# Shaping a minibinder against a Tistrella DUF3168 protein

The target is a DUF3168 domain-containing protein from Tistrella, and the sequence used here may be a single domain of it. Its binding site is a group of strands, bearing both hydrophobic and polar side chains, together with a helical stretch and nearby loops.

Target sequence: MIAAARAIRDRLRAAAMPPLVSVAGAAELEAVREGTAPESGACYVIPWAEDPRPSQTSGGHRQPIAISVLTAVCIRTYEDGTGEAYLAEAETISAALKGALAGWTPDPADLLPIDYGGTRASQLAGVGTYWLVSMWLTSRQLYA

The binder has 72 residues and two helices, the first of which supplies most of the interface.

Starting binder: HKRYEELSPEEKREREREMKKVIIYLKQLEIAMYKKKTAKAKKEGDWEEYDKELDKLLAAQEDLKKFIEEEN

All structures and outcomes here come from computer modelling, with nothing measured in the laboratory. Mutations always refer to the binder, and each design is built from and compared with the best design so far.

## Design 1: K20A and L26I

Binder K20 rests against target R120, and binder L26 against target L29 and W131. How does predicted affinity respond to K20A with L26I?

It rises, and both mutations carry forward. I26 keeps the same partners, while A20 hardly reaches target R120, which gains a backbone hydrogen bond with binder E16. Removing a positive charge beside the arginine may help, though neither mutation is tested alone.

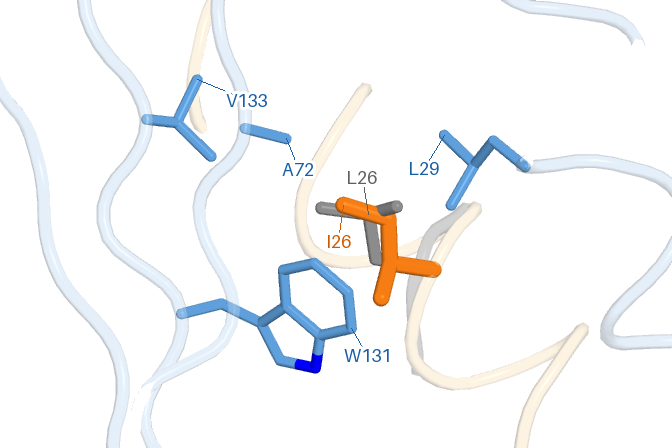
L26I is shown with the old side chain gray, the new one orange, and target L29, A72, W131 and V133 blue. Each close-up shows one of several predicted models, with close polar atoms joined by dashes; the description keeps to bonds found in a majority of the models.

## Design 2: M19S and A32Q

Binder M19 spreads across target strand residues G118 to R120 and V133 to M135, while binder A32 touches target R33. Would you keep or toss M19S with A32Q?

Toss them, as predicted binding worsens. Q32 still meets target R33, but S19 reaches only target R120. Serine is probably too small and polar to cover the patch under the methionine.

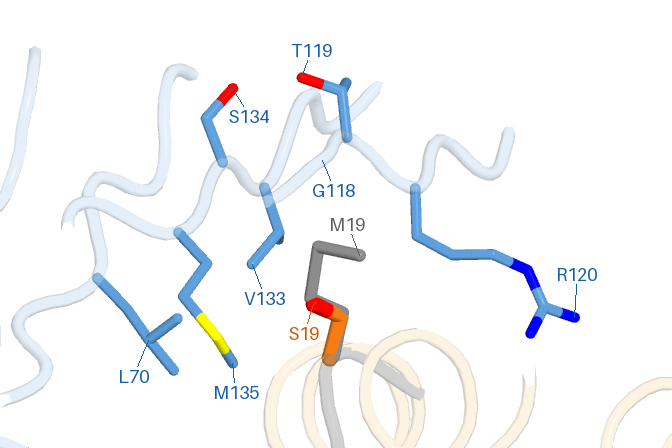
M19S is shown among target G118, T119, R120, V133 and M135.

## Design 3: H1M and F67A

Binder H1 hydrogen-bonds to target D115 and touches target L137; binder F67, on the second helix, lies against target R120 and S122. True or false: H1M with F67A weakens predicted binding?

False; it barely shifts, and the pair is left behind. M1 contacts target L137 and T138, and A67 has no steady partner. The old contacts may be dispensable, or the two effects may cancel.

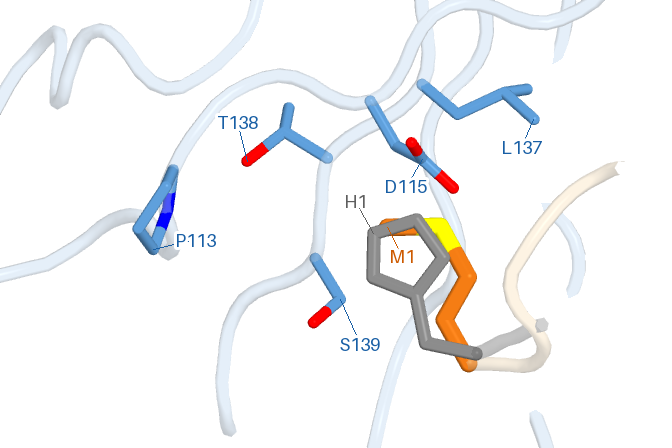
H1M appears beside target D115, L137 and T138.

## Design 4: M19E and M33Y

Binder M19 covers the target's strands, and binder M33 meets target V32, G35 and A37. How does M19E with M33Y compare with the best design so far?

It is predicted to do far worse. Y33 keeps those neighbors and adds target T36, whereas E19 retains only target M135. The likely cost is placing a charge, which prefers water, on a largely nonpolar patch.

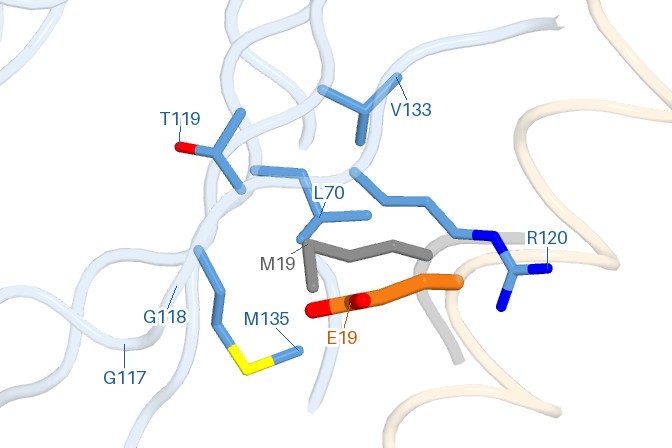
M19E is drawn with target L70, G118, R120, V133 and M135.

## Design 5: A32D

Binder A32 sits against R33 on the target's helix. What would you expect from A32D?

Expect roughly unchanged binding, so alanine stays. D32 forms a salt bridge with target R33, while binder L29 loses touch with target V32. Salt bridges near solvent often add little, because water already satisfies both charges, and that may apply here.

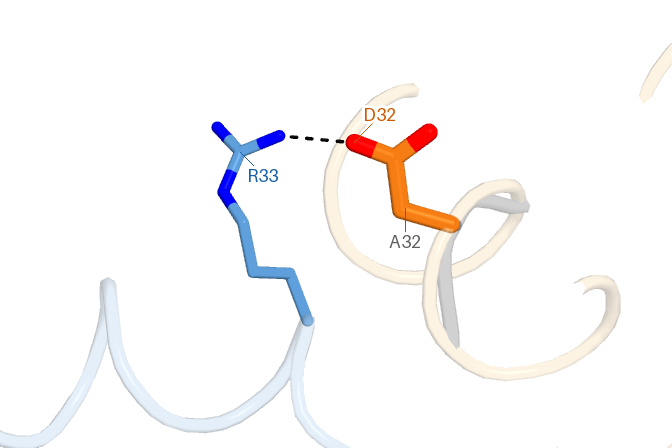
A32D is shown next to target R33.

## Design 6: A20E and K36N

Binder A20 only grazes target R120, and binder K36 forms a salt bridge with target E34. Which way does predicted affinity move with A20E and K36N?

It falls. E20 gains a salt bridge to target R120, but binder E16 loses its backbone hydrogen bond there. N36 trades the lysine's salt bridge for a hydrogen bond to the backbone of target R33. Either exchange could be responsible.

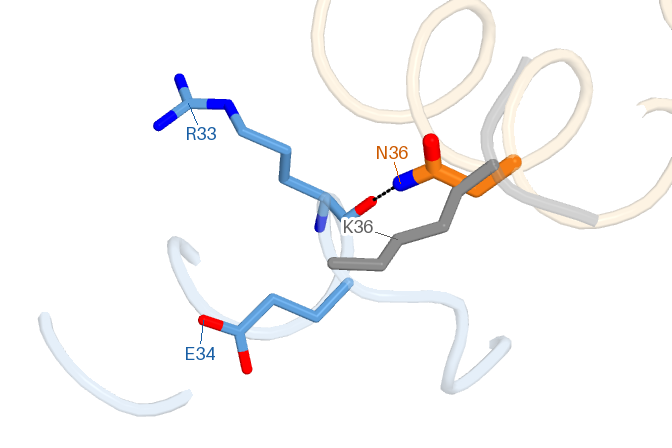
K36N appears with target R33 and E34.

## Design 7: R15V

Binder R15 hydrogen-bonds to the backbone of target G117 and leans on that residue and target M135. Is R15V one to keep or toss?

Toss it; modelled binding worsens. V15 touches only target M135. Valine's short side chain cannot donate a hydrogen bond, so losing the link to target G117 is the likely cause.

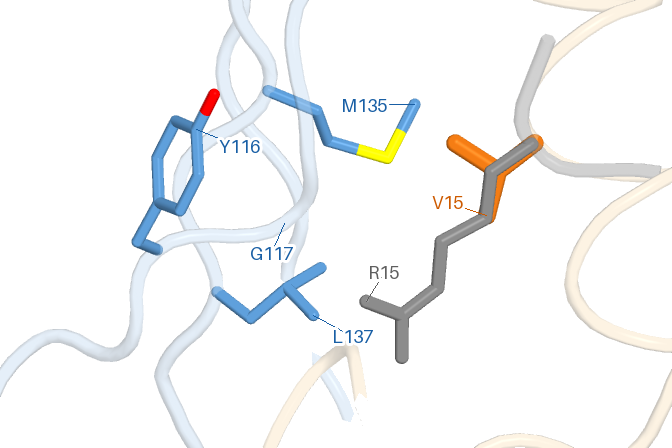
R15V is shown near target Y116, G117, M135 and L137.

## Design 8: E30D and A32Y

Binder E30 lies against target W131 and hydrogen-bonds to it, while binder A32 contacts target R33. True or false: E30D with A32Y makes a weaker binder?

True, according to the prediction. Y32 still meets target R33, but D30 leaves target W131 and touches target L124 instead. Aspartate may be too short to place its charge well, although the bulky tyrosine could also contribute.

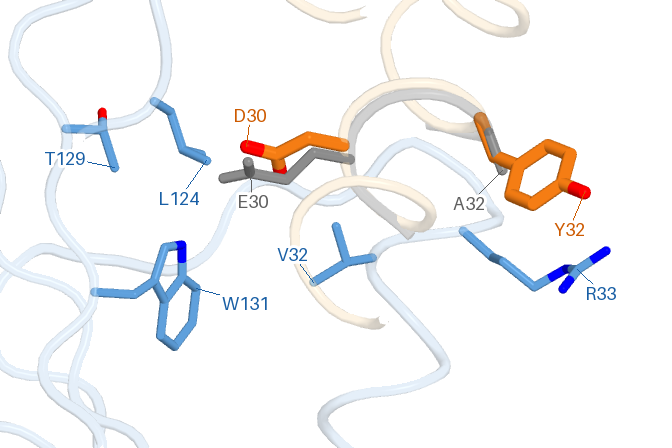
E30D and A32Y are drawn with target R33, L124 and W131.

## Design 9: R15H

Binder R15 still links the backbone of target G117 with target M135. How does R15H measure up against the best design so far?

It is predicted to do better, and R15H carries forward. H15 preserves both the hydrogen bond and the contact with target M135, which binder E18 now touches too. Unlike valine, histidine can donate that bond, and its advantage over arginine may be that it has less flexibility to lose on binding.

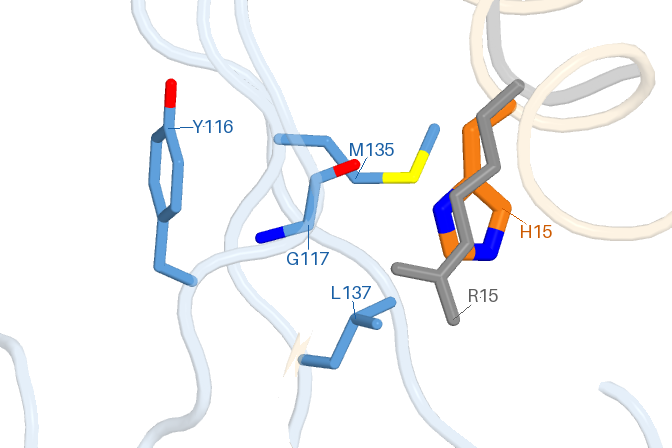
R15H is shown near target Y116, G117, M135 and L137.

## Design 10: I23M and K36H

Binder I23 nestles against target S122 and V133, and binder K36 pairs with target E34. What should happen with I23M and K36H?

Expect much weaker binding. M23 keeps its neighbors and adds target R120. H36 hydrogen-bonds to the backbone of target E34, but the salt bridge is gone, and the distant binder residues H1 and Y4 lose contacts. Since design 6 also loses this bridge, the lysine's charge may matter, though neither design isolates it.

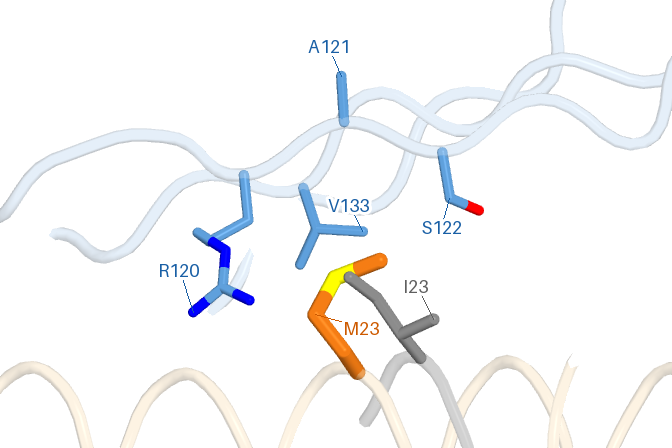
I23M appears among target R120, A121, S122 and V133.

## Design 11: A20Y and A59W

Binder A20 scarcely meets target R120, and binder A59, on the second helix, just brushes target L124, A125 and V127. What do A20Y and A59W do to predicted affinity?

It drops sharply. Y20 reaches target R120 and W59 reaches target V127, but binder E16 loses its backbone hydrogen bond to the former and binder K56 its contact with the latter. One or both large rings may crowd a space that suits alanine.

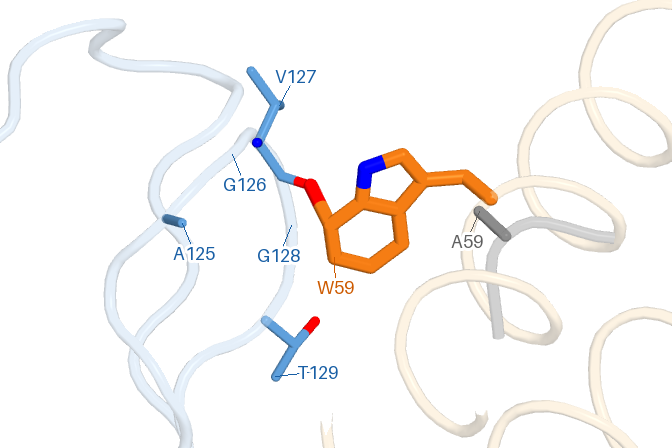
A59W is drawn beside target A125, G126, V127 and G128.

## Design 12: H1M and E71Q

Binder H1 now hydrogen-bonds to target D115 and the backbone of target P113, while binder E71 forms a salt bridge with target R120. Should H1M with E71Q be kept or tossed?

Tossed, because predicted binding declines. M1 makes only a glancing contact with target D115, and Q71 holds target R120 by a hydrogen bond alone. The tolerance of H1M in design 3 points toward the lost charge, but histidine has different contacts here and may also count.

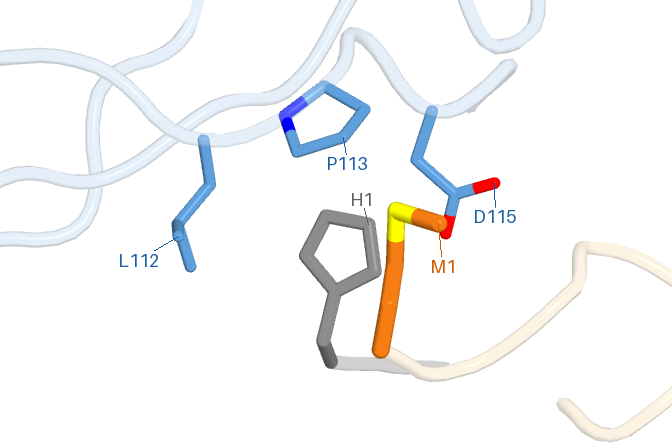
H1M is shown with target L112, P113 and D115.

## Design 13: V22L and A60L

Binder V22 contacts target W48, L70 and V133, and binder A60, on the second helix, touches target L124. Is it true that V22L with A60L weakens binding?

No, predicted binding strengthens, and both mutations carry forward. L22 lies against target W48 and L70. L60 meets target L124, which binder K27 and E30 now also touch. The larger leucines plausibly fill these hydrophobic areas more snugly, although their separate contributions are unknown.

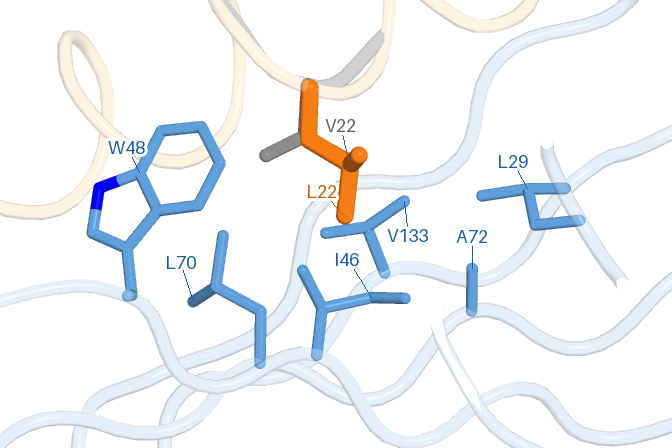
V22L appears among target I46, W48, L70 and V133.

## Design 14: L29Y and E30D

Binder L29 rests on the target's helix at L29, E30 and R33, while the binder's own E30 touches target L124. How does L29Y with E30D fare against the best design so far?

It is predicted to fall far short. Y29 hydrogen-bonds to target E30 and R33, and D30 to target T129, yet binder Y4 loses its hold on target Y116 to G118. That distant loss suggests the binder shifts to accommodate the pair. E30D also features in design 8, making it a suspect without clearing the tyrosine.

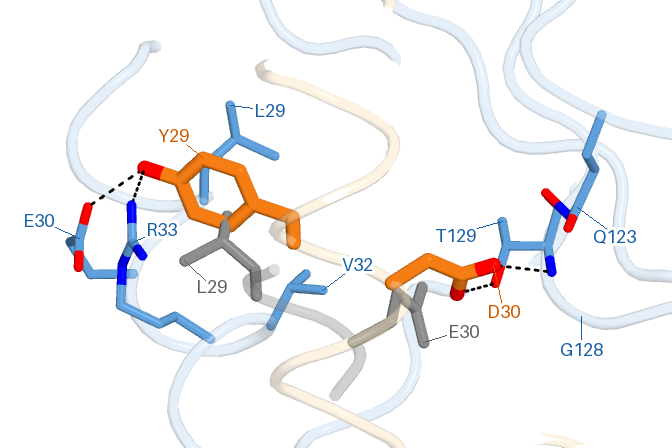
L29Y and E30D are drawn with target L29, E30, R33 and T129.

## Design 15: K37H and L60I

Binder K37 lies at the edge of contact with target G35, and binder L60 sits on target L124. What would you anticipate from K37H with L60I?

Expect about the same binding, so neither is adopted. H37 hydrogen-bonds to the backbone of target G35 with no evident benefit. I60 still meets target L124, which seems to accept either of these similar side chains.

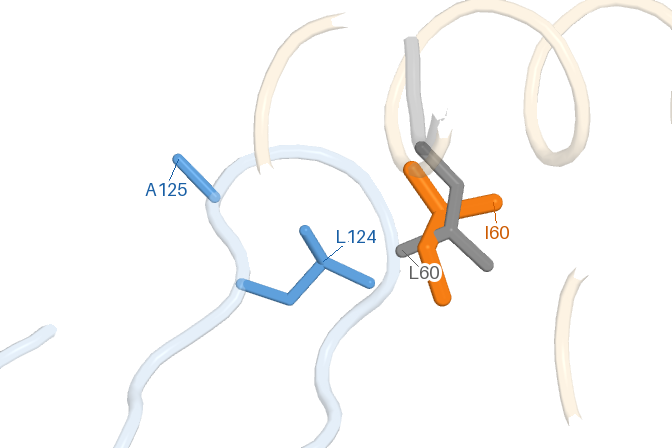
L60I is shown beside target L124 and A125.

## Design 16: I26V and E30I

Binder I26 contacts target L29 and W131, and binder E30 contacts target L124. How does predicted affinity change with I26V and E30I?

It holds steady, and the best design so far stands. Both new residues keep the same partners. Binder position 30 apparently needs no negative charge, so any trouble with aspartate there may come from its short, polar shape.

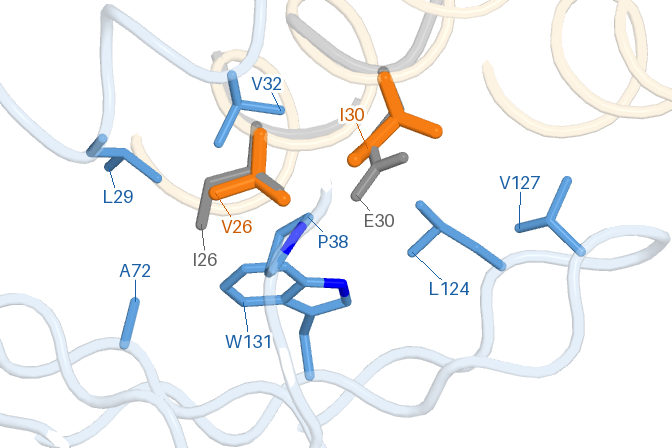
E30I and I26V appear with target L29, V32, L124 and W131.

## Design 17: M19L and I23E

Binder M19 spans the target's strands, and one turn along, binder I23 touches target R120, S122 and V133. Do you keep or toss M19L with I23E?

Toss them; computed binding is weaker. L19 retains most of methionine's partners and adds target L70. E23 forms a salt bridge with target R120, but binder E16 loses its backbone hydrogen bond there. A charge beside target V133 seems the likelier problem, though leucine is not tested alone.

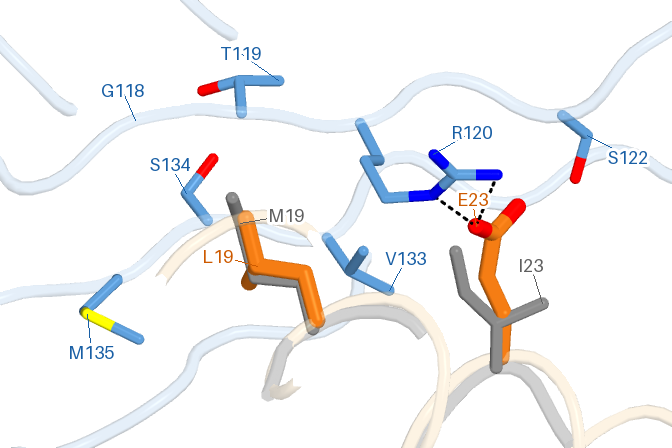
M19L and I23E are drawn among target T119, R120, S122, V133 and M135.

## The resulting binder

Design 13 is the best overall. It carries R15H, K20A, V22L, L26I and A60L, has a confidently modelled interface, and is predicted to bind far better than the start.

Final binder: HKRYEELSPEEKREHEREMAKLIIYIKQLEIAMYKKKTAKAKKEGDWEEYDKELDKLLALQEDLKKFIEEEN

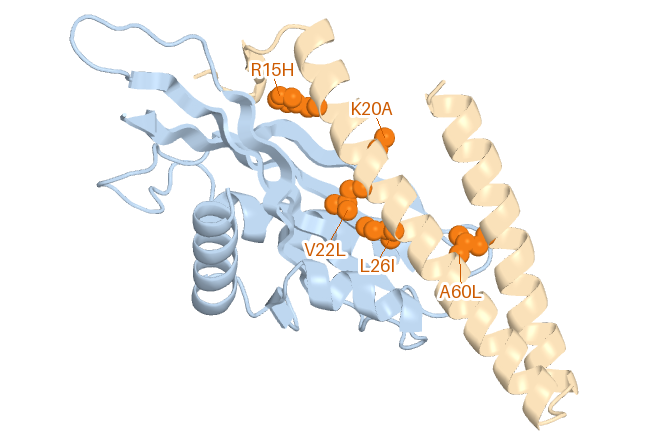
The whole final complex shows the target in pale blue and the binder in pale orange, with side chains that differ from the start as orange spheres.

## What this target wants from a binder

The predictions favor a hydrophobic stripe along the binder's first helix. Binder M19 and I23 cover the strands around target V133, binder L22 meets target W48 and L70, and isoleucine or valine at position 26 meets target L29 and W131. On the second helix, leucine or isoleucine at position 60 suits target L124.

Around this core, they favor a hydrogen-bond donor at binder position 15 for the backbone of target G117, with histidine the best of those tried. They also appear to favor the salt bridges from binder K36 to target E34 and binder E71 to target R120, and small residues at binder positions 20 and 59, although that evidence comes from paired mutations.

The models argue against serine or glutamate at binder position 19 and, less certainly, against glutamate or methionine at 23, tyrosine at 29 and aspartate at 30. Added salt bridges to target R33 or R120 bring no predicted gain in these designs, so a new polar contact is a poor reason to give up hydrophobic fit.